The target was a bacterial phosphoesterase, or possibly one domain of it, with the sequence: MKILVFSDSHRSRGDMIEAIDEQQPDQVIHLGDLITDAEELTYVYPRLPICMVPGNCDGWTTEPVKKLITLQGKTILLSHGHLWRVKGSYDAAIADARKAGADILLFGHTHRAYCQQLEDGLWVMNPGTSRSSYGTILIEGGEIQCSLTRLI

The starting design was a 77-residue minibinder with the sequence: SLVDYIKEMIEKNGGKPENLDEQIDEIFKMDISSDKKERKIRELLVLRADDFKLDKNPEAFNEILDKVEEYFKHHHQ

Structure prediction before any mutation:
């Protein structure tokens, strides 16, 4: 299973469309700022599952600000990161991921790409801004690989 | 035609469909599947949504997208 992760697109859609067309993912996750950009991806790819959460620049939406999803037996905790205050520290987000038993923690907001597997096995990834980078999650045979692709 | 419908809807919405005929004609001439042609038309509409004034009118946008879907369901080109 291949998952692409985007965040902080701020009305830029072309790079996300190009990445999706090149990578042919099974799933897309968009971490907000702006969810209207993620909604427009559903216009291009009506059969592609696109999971989204709103960011701090998003207006009113019915989308939950935090989601816990399961894909291929792996649990992913995702939010934009503004409510975890990730610009100051990742500690609150990591604590929530560990409490939820998540395998993968995703957030954006900082505009700084990040991808690390912590000592306890938790993957932590911020895809950066969609103009500059995106994340890829591969789940095969019970194994997780997270990576970043830089567009610049 | 599909392109005439899209242009009319864009103009009614106050948008500017300049060069849309040429862009859609280029897509139809490509040696790719009908599904991929539909996707490229959807990409074009999203990427030019600001020119078309569709970025602030989701109702009009969805009407156009529904027509695109209907067209490719019945016209495998």

The site centered on a hydrophobic patch of the target, formed by Ile17, Tyr43, Val44 and Tyr45 and bordered by acidic Asp21, Glu39 and Glu40 and basic Arg11, Arg13 and Arg47. The binder's third helix lay across it, with Val46 in the middle and Arg39 and Asp50 forming salt bridges to target Asp21 and Arg11, respectively. From the fourth helix, Phe61 and Leu65 rested against target Tyr43. All structures and binding outcomes here were computed, and none was tested by experiment.

Each mutant was made from the best binder available at the time, called the parent sequence, and compared with it. Substituted residues always belong to the binder.

Lysine in place of Glu43, with leucine in place of Asp55, left the design a weaker binder in the prediction. Glu43 had lain against target Ile17 and Val44, while Asp55, in a loop, only grazed target Arg11. Reversing the charge at position 43 might have eased repulsion from nearby target Asp21, but the mutant could not be placed reliably on the target, so the cause of the loss remained unclear.

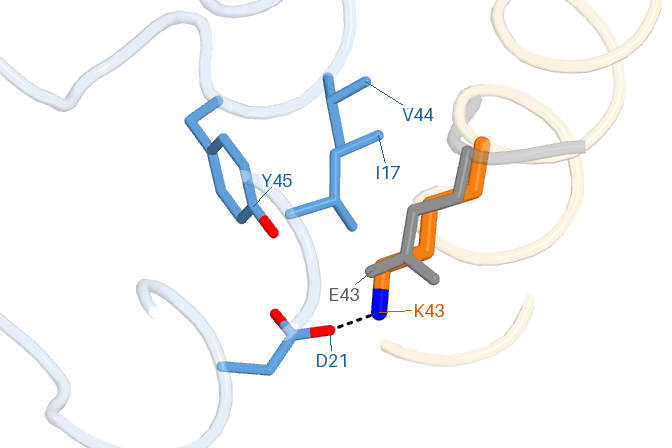
Lysine in place of Glu43, with the old side chain in gray, the new one in orange, and target Ile17, Asp21, Val44 and Tyr45 in blue. Only one of the repeated predictions is pictured each time, with dashes for its possible hydrogen bonds; only those that persist from model to model count as bonds in the text.

Threonine in place of Glu43 and glutamate in place of Val46 amounted to a large loss for predicted binding. Val46 had nestled among target Glu40, Tyr43 and Val44, its backbone hydrogen-bonded to target Arg13. No dependable complex emerged, plausibly because a carboxylate was ill suited to a partly hydrophobic space beside another acid.

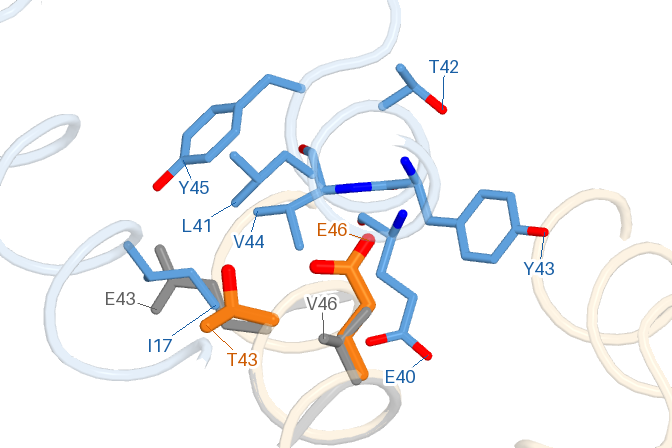
Glutamate in place of Val46 and threonine in place of Glu43, overlaid on the parent's pose near target Ile17, Glu40, Tyr43 and Val44.

What glutamate in place of Arg42 and isoleucine in place of Leu47 produced was weaker predicted binding. Arg42 had hydrogen-bonded to the backbone of target Tyr43 and leaned on target Val44 and Pro46, whereas Leu47 merely brushed target Arg13, Gly14 and Ile17. The mutant's position was uncertain, but the arginine's fuller contacts made its removal the likelier cause.

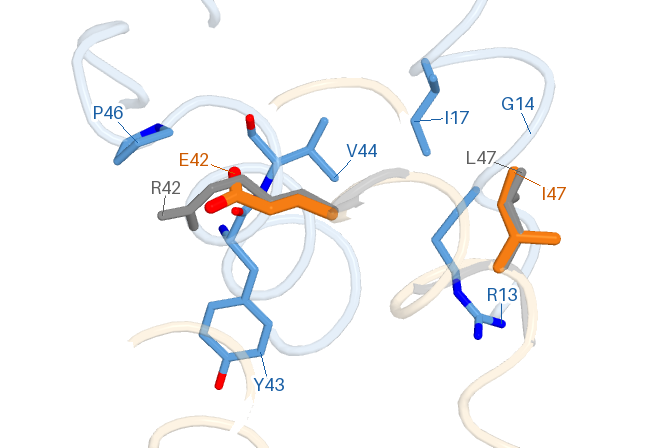
Glutamate in place of Arg42 and isoleucine in place of Leu47, superimposed on the parent's pose with target Arg13, Ile17, Tyr43, Val44 and Pro46.

Aspartate in place of Arg39 was evaluated together with phenylalanine in place of Leu65, and the prediction was strongly unfavorable. An acid now stood where arginine had paired with target Asp21, and a bulky ring replaced the leucine against target Tyr43. With no trustworthy bound model, repulsion and crowding both remained possible explanations.

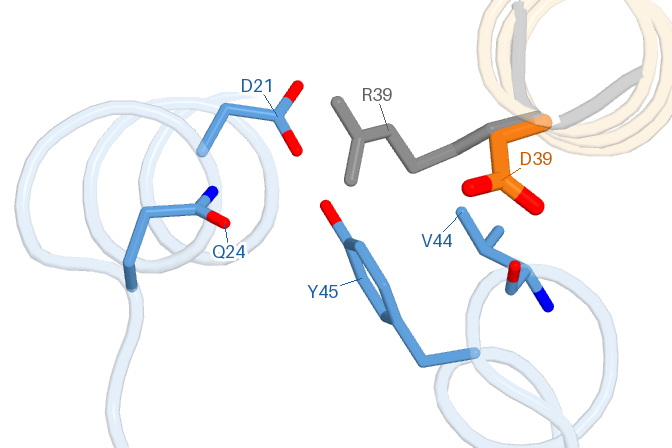
Aspartate in place of Arg39, laid onto the parent's pose beside target Asp21, Gln24, Val44 and Tyr45.

Predicted affinity with leucine in place of Val46 was sharply reduced. This single substitution kept the side chain hydrophobic, yet the binder no longer had a well-defined placement. The space among target Glu40, Tyr43 and Val44 apparently suited compact, β-branched valine much better than a longer side chain.

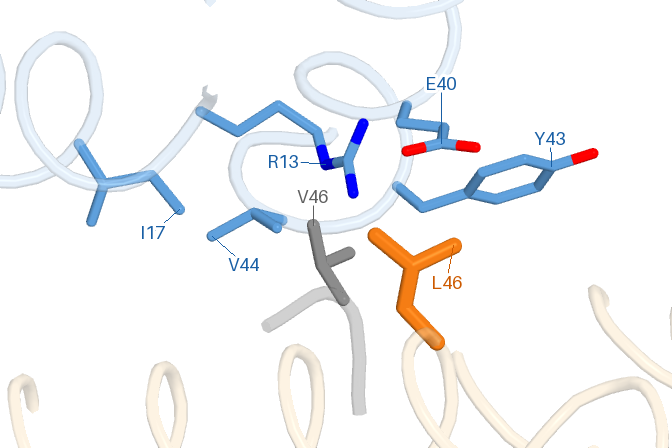
Leucine in place of Val46, among target Arg13, Ile17, Glu40, Tyr43 and Val44.

Modelled binding with phenylalanine in place of Glu43 and methionine in place of Val46 was severely impaired. Both original residues had touched target Val44, and both replacements were larger. No convincing complex was found, in keeping with a size limit at position 46, although the phenylalanine may also have contributed.

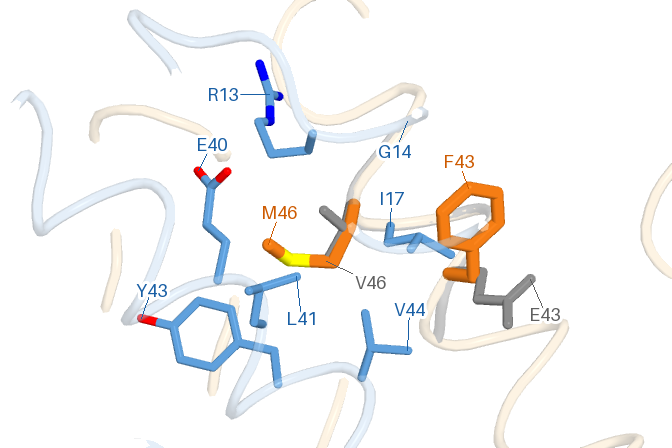
Phenylalanine in place of Glu43 and methionine in place of Val46, overlaid on the parent's pose near target Arg13, Ile17, Glu40, Tyr43 and Val44.

Glutamate in place of Asp35, with lysine in place of Arg39, left the design a stronger binder in the prediction. Asp35 had made no steady contact, but the longer glutamate reached target Arg47 to form a salt bridge. Lys39 kept the bridge to target Asp21 and lay against target Val44 as well as Tyr45. Elsewhere, binder Asp50 gained a bridge to target Arg13, while binder Arg42 and Glu43 lost their packing against target Val44. The added charge pairs probably outweighed those losses, and this mutant became the parent sequence.

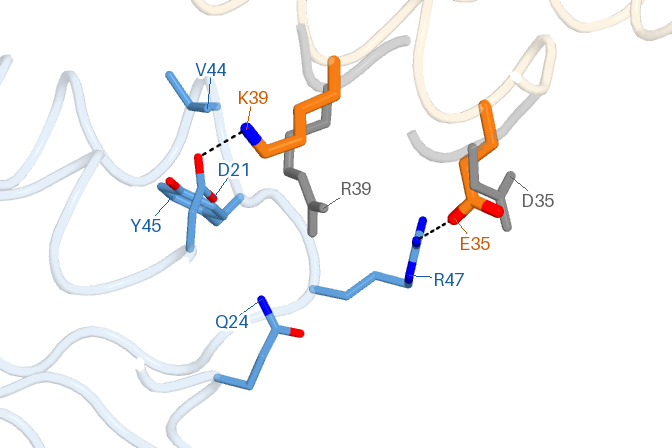
Lysine in place of Arg39 and glutamate in place of Asp35, with target Asp21, Val44, Tyr45 and Arg47.

Isoleucine in place of Leu65 was a gain for predicted binding. Both isomers touched target Tyr43, and the new contacts appeared elsewhere: binder Arg42 met target Tyr43, binder Glu43 regained target Val44, and binder Phe61 reached target Glu40. The altered branching may have let both helices settle more closely. Ile65 was carried forward in the parent sequence.

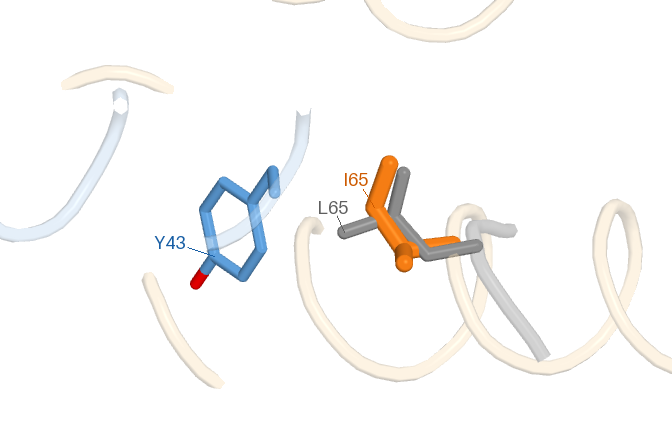
Isoleucine in place of Leu65, beside target Tyr43.

What asparagine in place of Lys39 produced was far weaker predicted binding. The bound arrangement became uncertain. A short, neutral amide presumably could replace neither lysine's charge pairing with target Asp21 nor its hydrocarbon contact with target Val44 and Tyr45.

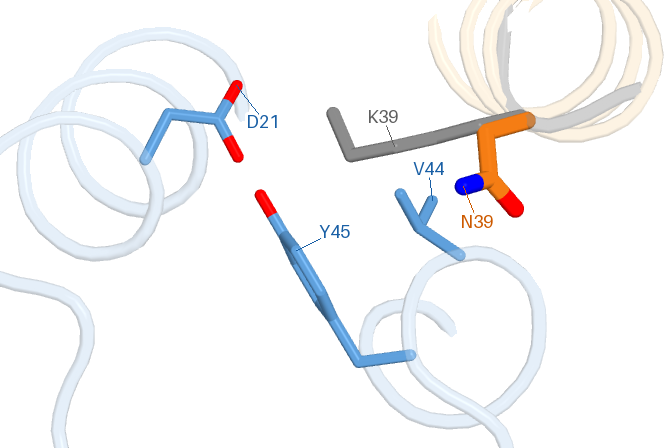
Asparagine in place of Lys39, superimposed on the parent's pose with target Asp21, Val44 and Tyr45.

Lysine in place of Ala49 was evaluated with histidine in place of Asn62, and the computed effect was strongly unfavorable. Where alanine had made only glancing contacts, Lys49 formed a salt bridge with target Glu40. However, Asn62 had hydrogen-bonded to target Tyr43 and packed against it, and His62 scarcely reached that residue. The backbone hydrogen bond from binder Val46 to target Arg13 also vanished, as did the packing of binder Glu43 and Phe61 against target Val44 and Glu40, respectively. The new bridge seemingly could not repay this wider disruption.

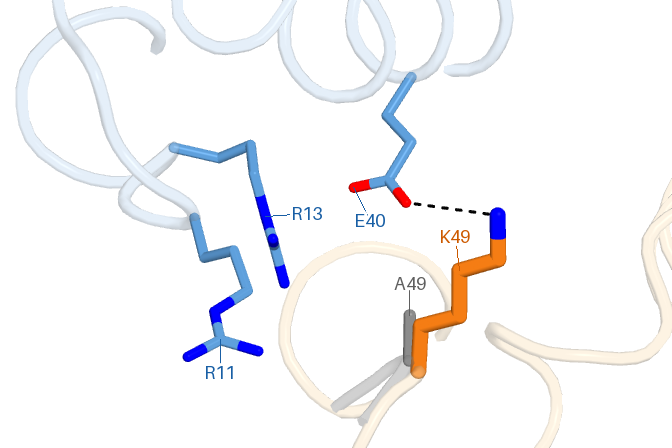
Lysine in place of Ala49, near target Arg11, Arg13 and Glu40.

Expected affinity with arginine in place of Lys36 and alanine in place of Glu43 was greatly reduced. Lys36 had no lasting contact with the target, while alanine removed most of a side chain that had lain against target Ile17 and Val44. The mutant yielded no reliable complex from which to apportion the loss.

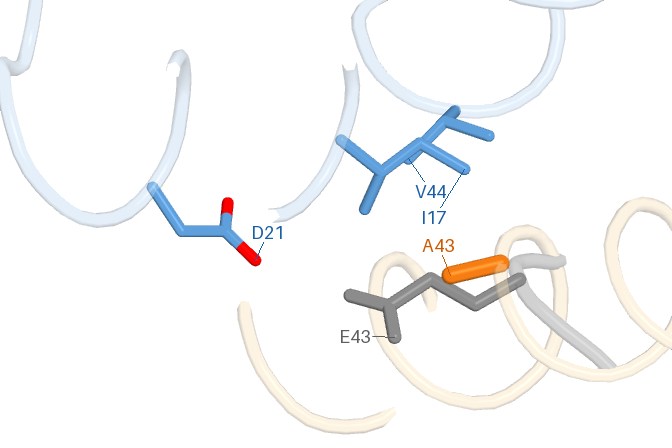
Alanine in place of Glu43, near target Ile17, Asp21 and Val44.

Computed binding with arginine in place of Lys36 and asparagine in place of Lys39 was severely impaired. Again no placement was convincing. Because asparagine alone had done similar harm, losing the lysine's bridge to target Asp21 and its neighboring packing seemed explanation enough.

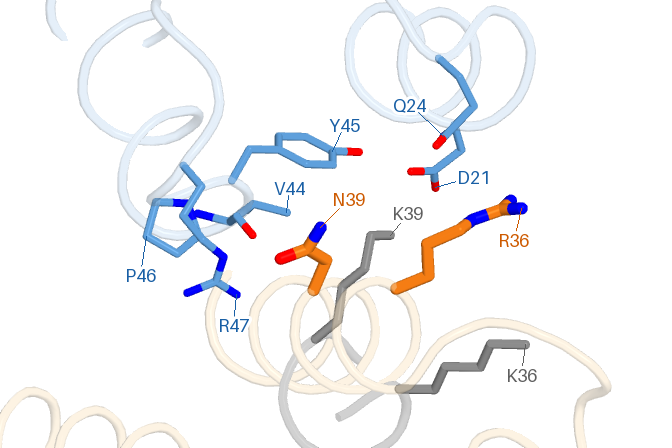
Asparagine in place of Lys39 and arginine in place of Lys36, with target Asp21, Val44, Tyr45 and Arg47.

Alanine in place of Glu43, with arginine in place of Pro58, left the design about as good a binder in the prediction. Ala43 still touched target Val44, giving up both the contact with target Ile17 and the like charge near target Asp21. Pro58 had only skimmed target Tyr43, whereas Arg58 formed a salt bridge with target Glu39. A gain may have offset a loss, and neither substitution entered the parent sequence from this mutant.

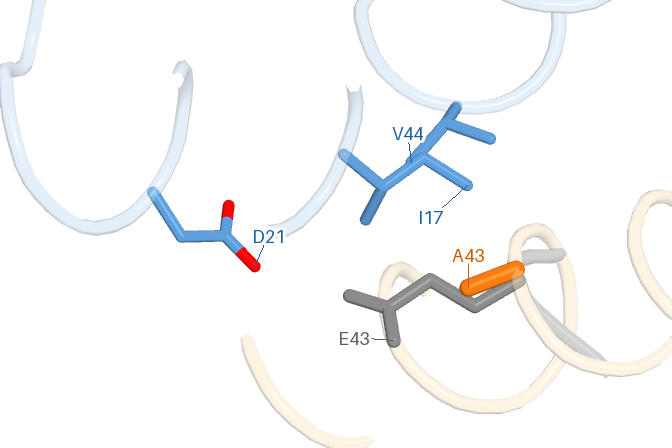
Alanine in place of Glu43, shown with target Ile17, Asp21 and Val44.

Arginine in place of Lys39 was a large loss for predicted binding. The restored arginine touched target Tyr45 but lost target Val44 and the bridge to target Asp21. Binder Phe61 also parted from target Glu40, although binder Arg42 regained target Val44. Arginine had made that bridge in the starting design, so its fit apparently depended on its surroundings. With Glu35 and Ile65 in the binder, positive charge alone was not enough.

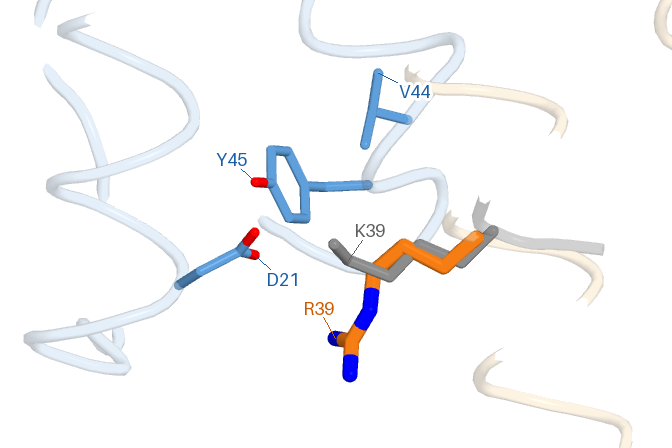
Arginine in place of Lys39, beside target Asp21, Val44 and Tyr45.

Leucine in place of Asp55 and proline in place of Ile65 produced far weaker modelled binding. Asp55 had lain at the fringe of target Arg11 and Glu40, and Ile65 against target Tyr43. No credible complex was obtained. Proline lacks the amide hydrogen needed for helical hydrogen bonding and may have distorted the fourth helix, though the leucine could have shared the blame.

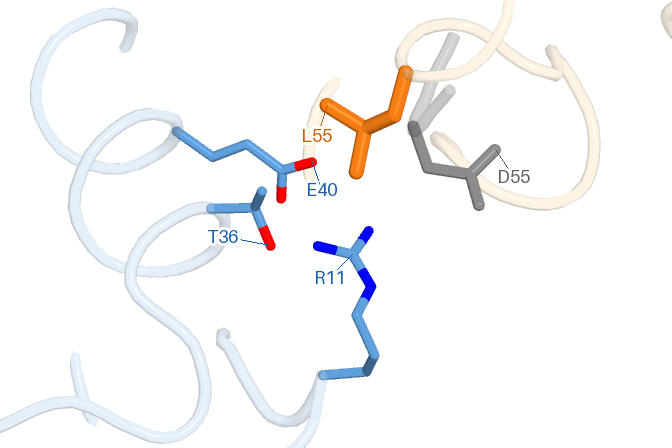
Leucine in place of Asp55, laid onto the parent's pose near target Arg11, Thr36 and Glu40.

Arginine in place of Pro58 was evaluated with histidine in place of Asn62, and the prediction was strongly favorable. Unlike the marginal proline, Arg58 lay against target Thr36 and Glu40 and formed salt bridges with both target Glu39 and Glu40, despite the like charge of target Arg11 nearby. His62 again gave up the hydrogen bond to target Tyr43. The contacts pointed to arginine as the source of the gain, but neither substitution was tested alone. Both were kept.

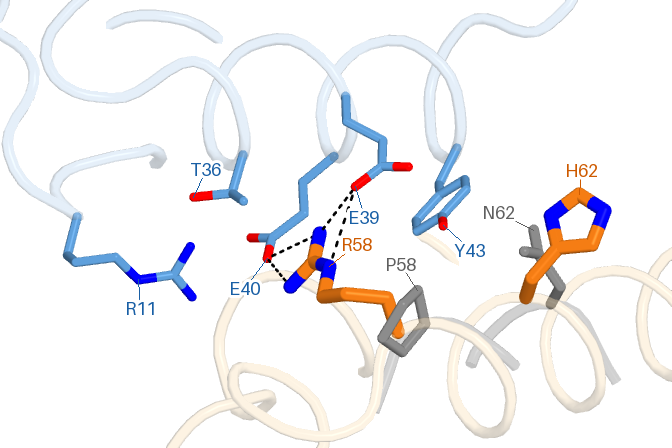
Arginine in place of Pro58 and histidine in place of Asn62, with target Arg11, Thr36, Glu39, Glu40 and Tyr43.

This mutant, carrying Glu35, Lys39, Arg58, His62 and Ile65, was the best design overall, with a confidently modelled interface and far better predicted binding than the start. Its sequence was: SLVDYIKEMIEKNGGKPENLDEQIDEIFKMDISSEKKEKKIRELLVLRADDFKLDKNREAFHEIIDKVEEYFKHHHQ

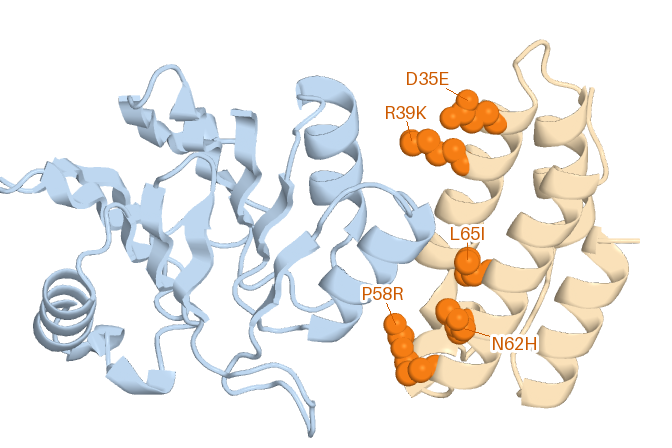
The whole final complex, with the target in pale blue, the binder in pale orange and the side chains that differ from the start as orange spheres.

For this target, the predictions favored a closely fitted hydrophobic center ringed by complementary charges. At the center they preferred compact valine at binder position 46, with Phe61 and Ile65 against target Tyr43 and Arg42 hydrogen-bonded to that tyrosine's backbone. Around it they favored glutamate at 35 for target Arg47, lysine at 39 for target Asp21, and arginine at 58, accompanied by histidine at 62, for target Glu39 and Glu40. Binder Asp50, never varied, paired with target Arg11 and Arg13. Binder Glu43 stayed despite its acidic neighbor, since no mutant replacing it came out ahead, though each carried a second substitution.

The predictions argued most directly against leucine at binder position 46 and against exchanging Lys39 for asparagine or arginine. Paired substitutions also suggested avoiding methionine at 46, acids at 39, 42 or 46, lysine at 49 and proline at 65. Side chains of similar chemistry were not interchangeable at positions 39, 46 and 65, where length and branching appeared to decide the modelled fit.